# Fitting an antibody to the BP74 N-terminal domain

The surface this antibody covers is mostly loop. An exposed stretch of the target presents greasy and acidic side chains in close succession, with a short helix to one side and a tryptophan and several arginines nearby. The target is a bacterial BP74 N-terminal domain-containing protein, and the binder is an antibody Fv.

Target sequence: MHRPNAPAFFAMTDTDGQPRFIIRIDRVETIEHARNILAGTEKQRIHVRGTIVKRPADYNPGWRYHLHPDSIEFFELSMEVCDAAIQYVEDHLEEVGGSTLPGCYWCPWSSRLVAEVTDEIET

Starting antibody: VH: QVQLVQSGAEVKKPGSSVKVSCKASGGILSTYGLSWVRQAPGQGLEWMGGISIELDLTNYAQKFQGRVTITADESSAYMELSSLRSEDTAVYYCATKDPDIDDPVYSYWGQGTLVTVSS VL: DIQMTQSPSTLSASVGDRVTITCRASQNVYSYFAWYQQKPGKAPNLLIYKVSTLYTGVPSRFSGSGSGTEFTLTISSLQPDDLATYYCQQRVAGTTFGQGTKVEVK

Co-folded model of the target and the binder:
Amino acid sequence: MHRPNAPAFFAMTDTDGQPRFIIRIDRVETIEHARNILAGTEKQRIHVRGTIVKRPADYNPGWRYHLHPDSIEFFELSMEVCDAAIQYVEDHLEEVGGSTLPGCYWCPWSSRLVAEVTDEIET
Amino acid sequence: QVQLVQSGAEVKKPGSSVKVSCKASGGILSTYGLSWVRQAPGQGLEWMGGISIELDLTNYAQKFQGRVTITADESSAYMELSSLRSEDTAVYYCATKDPDIDDPVYSYWGQGTLVTVSS
Amino acid sequence: DIQMTQSPSTLSASVGDRVTITCRASQNVYSYFAWYQQKPGKAPNLLIYKVSTLYTGVPSRFSGSGSGTEFTLTISSLQPDDLATYYCQQRVAGTTFGQGTKVEVK
């Protein structure tokens, strides 16, 4: 086995090819699930959800926010109740946790994992 | 096939509450949940809110925050609107997505429930 | 909230005419955009999602286009069955509908 068990980093993007948004996953079973999504062996629970942290993370450059690594889960079926575009969250970050995305909970249903990010984040 | 069947028309007095039900077939409710949209006579569509069963979450339009409650059980969803006013006279629809398309847009709609608020 | 503004509010056209309805969003809605048709006395029906994808069973005379903040629904050859009110929808955050465009067939 040549990849570390944890942490692992993944890129997601919106349907229209939006800029890459990087998530960090610390839990081994969630990392394995993400790798199965990218390999095409997991086809049901493919959508990302988690809690927004309203400050930048060094692994997620260009964004003023990130997803709390311990909050990341995958889900199968969407509802618009916590869906928002990656750029919409950026543009309305002050409102997140209030009337926009109450509790800072976010389920960007139209976003998809596209790659595992390896050497580019580590120095 | 998804079918959404709503409860019958209601006449209510100002200041009361109404609870409209929406029965969903085909297991859609236990997986997706649904949303509520109303339409006042001669007016456009107005989103009220929605519920996700999988995520156990609700989201309400700001206009209805504090007056609307959306709940669900295994086969039905409910929308309760309190402190009714004459302006709440409308047809209330439940709606949900087609599981076969990759977009949470409203593919299936209930038949609508007319709620009339009059003194 | 994101405001969705349709134009025109009402139009009247003859069978066979090309009809165009526009919808403008107060901010970028990306591809999180759909069109609905509502015939008198009926619940709305989905026509188009993701800006330009026709829902199952929708006639090919309907088409959608646009991006960002400006979107268009086109009926290439108006039919009597197209008498309806048409609504645009954003779902980039929550959802909002346009105010509707009533299409009358002469």

Every structure and effect described here comes from computational prediction, with no binding measured. Residues are numbered sequentially along each chain, not by an antibody convention.

At the start, the heavy chain surrounds the target's L77 to C82 stretch and reaches W109 and R112, while the light chain covers D83, A85 and the helix bearing Y88 and H92. Each variant is built on the running best and compared with it.

## Around the target's E80 and W109

Heavy-chain Y106F with light-chain R91K leaves predicted binding about the same. Phenylalanine lacks the hydroxyl that hydrogen bonds to the target's E80, and rests against M79 instead. The shorter lysine gives up arginine's salt bridge to D83 and hydrogen bond to S110. New contacts elsewhere, including one from heavy-chain Y32 to the target's E76, may offset these losses. The starting design stays.

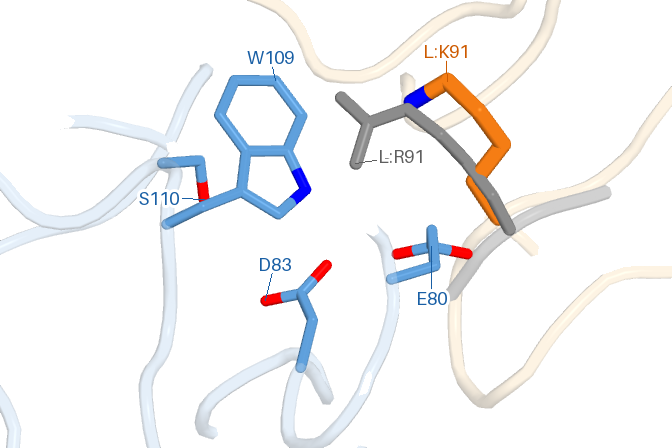
Light-chain R91K, with the old side chain in gray, the new one in orange, and the target's E80, D83, W109 and S110 in blue. Here and below, any dashes link polar atoms that lie close in one sampled model; the discussion ignores those that don't recur across predictions.

The heavy-chain pair Y32E and D102S is predicted to destabilize the complex. Glutamate still lies against the target's L77, though a charged group is a less natural partner for leucine than an aromatic ring. Serine keeps a backbone hydrogen bond to W109 but loses the salt bridge to R112. Either change could be responsible, and neither is kept.

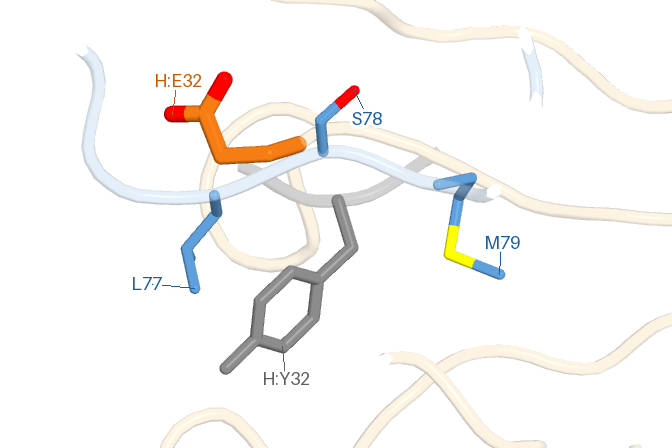
Heavy-chain Y32E beside the target's L77, S78 and M79.

With heavy-chain S35P and T58Y, predicted affinity rises. In CDR-H1, position 35 exchanges a hydrogen bond to the target's E80 for nonpolar contact with M79, and heavy-chain framework residue W47 settles against E80. Position 58 only grazes V81 before and after. Proline's ring meeting the methionine is a plausible explanation, but the two swaps are not separated. Both enter the running best.

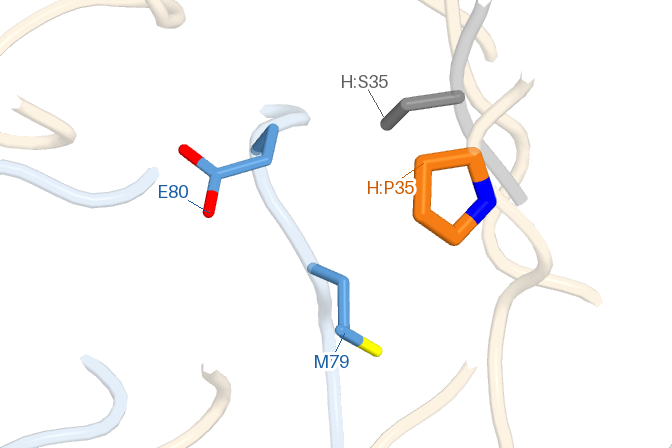
Heavy-chain S35P with the target's M79 and E80.

## The flanks of the central loop

Predicted binding is weaker with heavy-chain L55Q and K97V. Leucine in CDR-H2 touches the target's R49, F75 and C107, whereas the polar glutamine keeps only R49. In CDR-H3, lysine's long chain spans L77, M79 and W109, while valine reaches just L77. Both swaps shrink the packed surface, which probably explains the decline, and both are dropped.

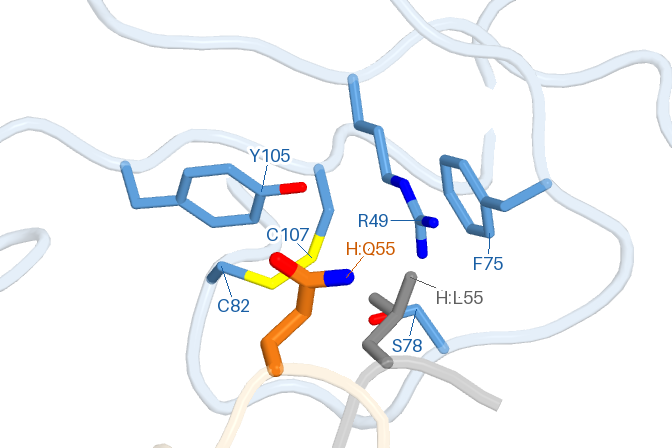
Heavy-chain L55Q among the target's R49, F75, S78, C82, Y105 and C107.

Heavy-chain T31I makes no appreciable difference to predicted affinity. Threonine leans on the target's E76, while isoleucine loses that contact and only brushes L77. The added hydrophobic bulk seems to find little to bury against, so threonine stays.

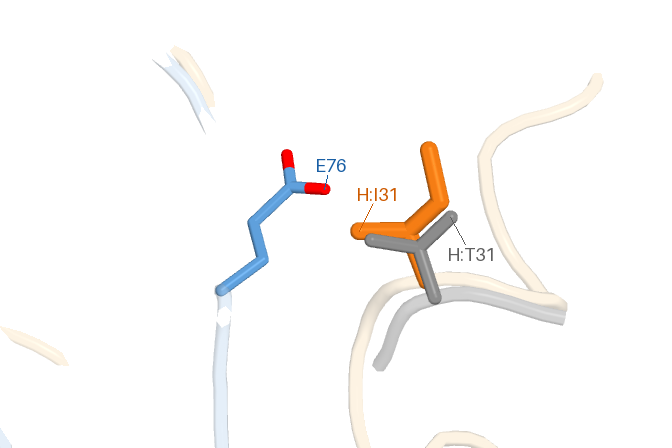
Heavy-chain T31I next to the target's E76.

On its own, heavy-chain D102S lowers predicted affinity. Aspartate pairs with the target's R112, but the neutral serine cannot form that salt bridge and makes only a glancing contact with W109. The lost charge pair is the likely cost, and it may also account for some of the decline when this swap accompanied Y32E. Aspartate is retained.

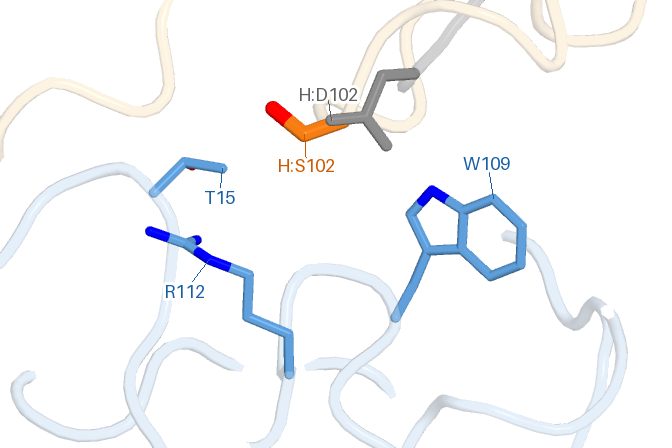
Heavy-chain D102S near the target's T15, W109 and R112.

The heavy-chain swap E54N is predicted to destabilize the complex. Glutamate lies along the target's F75 and E76 and hydrogen bonds to the backbone of E76 and L77. Asparagine, shorter and uncharged, holds no consistent contact, and neighboring heavy-chain L55 also slips off F75. This edge of CDR-H2 appears to need glutamate's reach, its charge, or both. The running best is unchanged.

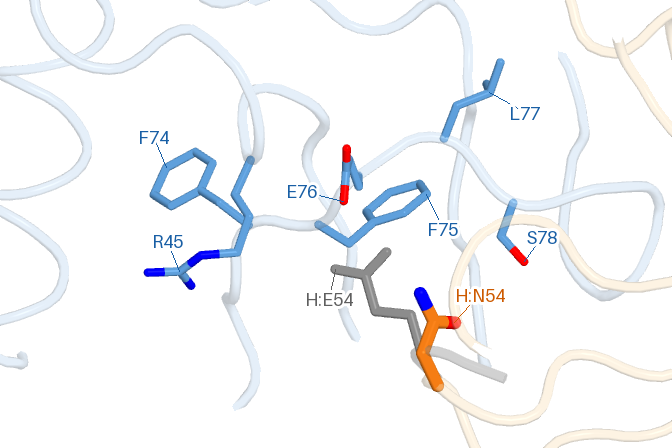
Heavy-chain E54N with the target's R45 and its F74 to S78 stretch.

## The target's S78 to V81 stretch

Heavy-chain Y106R makes predicted binding stronger. In the running best, tyrosine rests against the target's M79 and E80, whereas arginine forms a salt bridge with E80. That glutamate also gains a hydrogen bond from heavy-chain W47 and contact with heavy-chain P35. A carboxylate enclosed by the antibody is costly to strip of water, so a positive partner probably suits it better than either aromatic ring tried here. R106 is carried forward.

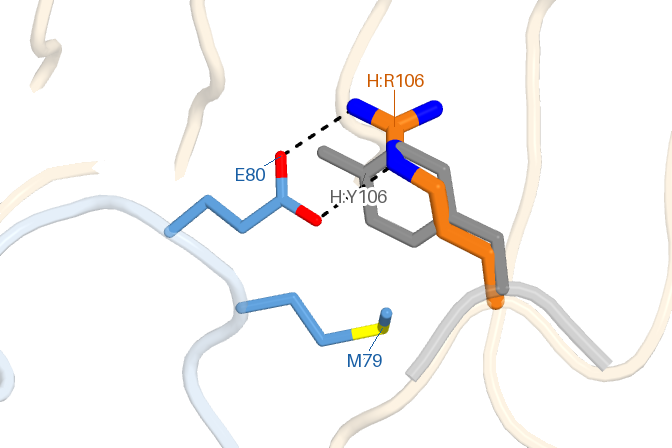
Heavy-chain Y106R beside the target's M79 and E80.

Together, heavy-chain I51V and S52D are predicted to stabilize the complex. Position 51 stays on the fringe of the interface. At 52, a serine that skims the loop becomes an aspartate that hydrogen bonds to the target's S78 and sits against V81. The neighbors shift too: heavy-chain E54 leaves F75 and pairs with R45, while heavy-chain L55 moves from F75 to Y105. The contacts point toward aspartate, though valine could help by reshaping CDR-H2. Both join the running best.

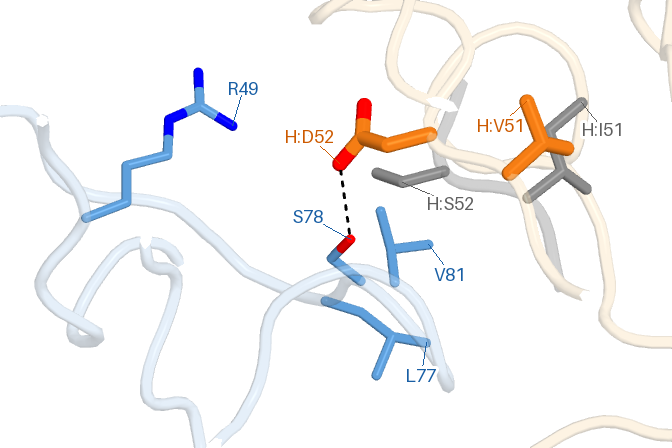
Heavy-chain S52D and I51V with the target's R49, L77, S78 and V81.

## CDR-H1 and CDR-H3 around M79

Predicted affinity falls sharply with heavy-chain P35S and K97R. Serine restores the hydrogen bond to the target's E80 but gives up proline's contact with M79. Arginine keeps lysine's contacts with M79 and W109 and adds a hydrogen bond to the S78 backbone. Further away, the salt bridge from heavy-chain E54 to R45 disappears. The new hydrogen bonds seem not to repay the disturbed fit, and the pair is discarded.

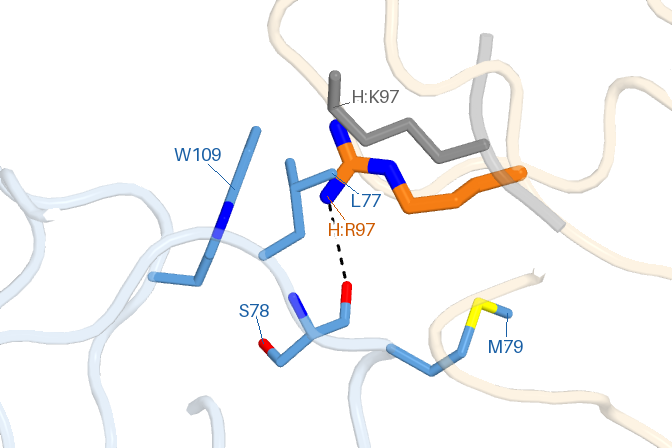
Heavy-chain K97R among the target's L77, S78, M79 and W109.

Combining heavy-chain P35S with P104S gives much weaker predicted binding. Neither serine engages the target firmly, so the prolines' contacts with M79, E80 and W109 are lost, as is the hydrogen bond from heavy-chain D52 to S78. Proline also restrains the backbone, so added flexibility may contribute. Both variants containing P35S fare badly, which suggests that P35 matters, although that swap is never tested alone. The prolines stay.

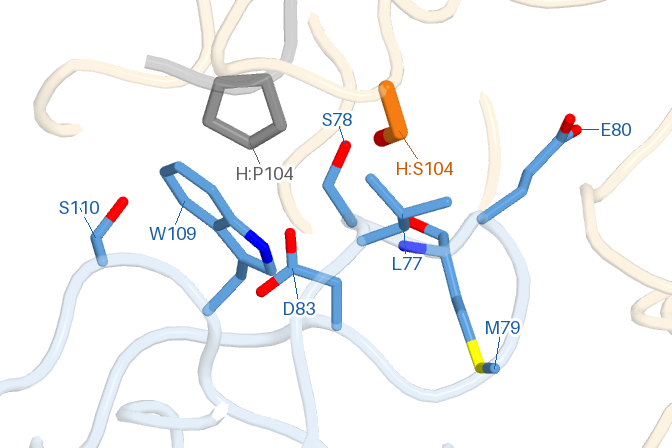
Heavy-chain P104S with the target's L77 to E80, D83, W109 and S110.

## CDR-H2 and its neighbors

Heavy-chain G50Y and N59Y are predicted to destabilize the complex severely. Where glycine leaves room, tyrosine presses against the target's M79, E80 and V81, and heavy-chain P35 and W47 lose their packing there. At 59, the ring still touches V81 but lacks asparagine's hydrogen bonds to the backbone of E80 and V81. Crowding and lost hydrogen bonds could both contribute, and neither swap is kept.

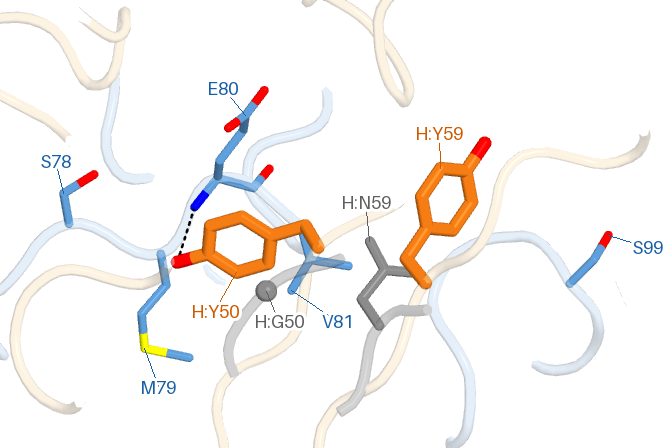
Heavy-chain G50Y and N59Y with the target's S78 to V81 and S99.

A large fall in predicted affinity follows heavy-chain Y32L and N59W. Leucine preserves the contact with the target's L77. Tryptophan covers V81 and C82, but the backbone hydrogen bonds from position 59 again vanish. That shared loss suggests a small amide fits here better than a ring, though a second swap is present each time. The running best stands.

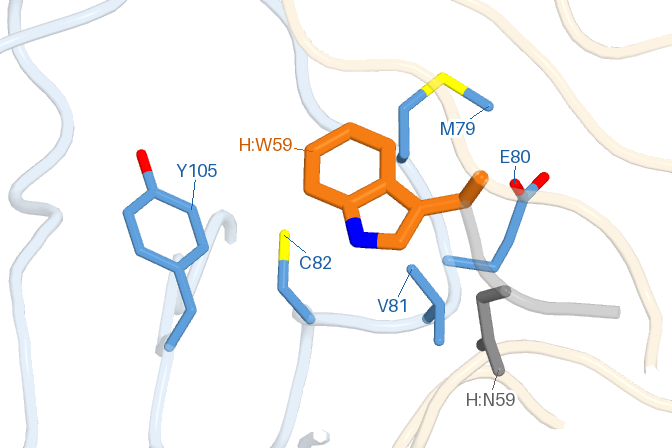
Heavy-chain N59W beside the target's M79 to C82 and Y105.

Predicted binding holds about level with heavy-chain L55F. Leucine touches the target's R49 and Y105, while phenylalanine keeps R49 and trades Y105 for F75. One hydrophobic contact apparently substitutes for another. The salt bridge from heavy-chain D102 to R112, which comes and goes among these variants, returns without a net gain. Leucine stays.

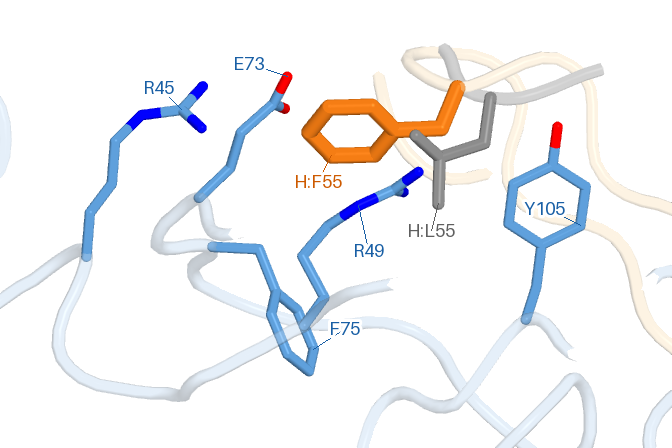
Heavy-chain L55F among the target's R45, R49, E73, F75 and Y105.

## What this target wants

The best design overall carries heavy-chain S35P, I51V, S52D, T58Y and Y106R, with the light chain unchanged. Its predicted binding is far stronger than the starting antibody's, and its interface is modelled with confidence.

Final antibody: VH: QVQLVQSGAEVKKPGSSVKVSCKASGGILSTYGLPWVRQAPGQGLEWMGGVDIELDLYNYAQKFQGRVTITADESSAYMELSSLRSEDTAVYYCATKDPDIDDPVRSYWGQGTLVTVSS VL: DIQMTQSPSTLSASVGDRVTITCRASQNVYSYFAWYQQKPGKAPNLLIYKVSTLYTGVPSRFSGSGSGTEFTLTISSLQPDDLATYYCQQRVAGTTFGQGTKVEVK

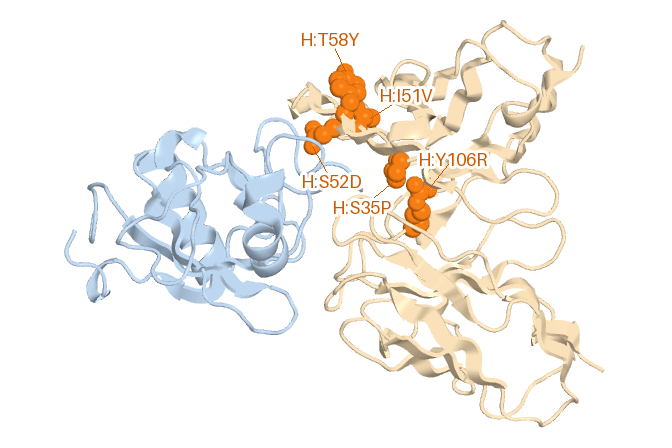
The whole final complex, with the target in pale blue, the antibody in pale orange and the changed side chains as orange spheres.

The predictions favor a close fit around the target's S78 to V81. The clearest lesson is to give E80 a positive partner, here heavy-chain R106, supported by W47. The target's M79 and W109 suit nonpolar surfaces, supplied by heavy-chain P35, P104 and the long stem of K97. Small polar groups at heavy-chain D52 and N59 hydrogen bond to S78 and the loop backbone.

On the flanks, the models favor acids at heavy-chain 54, facing R45 and R49, and at 102, near R112, although the latter salt bridge is not a steady feature of the final model. Heavy-chain 55 accepts leucine or phenylalanine. The light chain, little explored, covers the target's Y88 with Y30, V92 and A93, and pairs R91 with D83.

The predictions argue against replacing those heavy-chain acids with short neutral side chains. With less certainty, because the swaps came in pairs, they also disfavor turning the interface prolines into serines or forcing large rings into heavy-chain positions 50 and 59.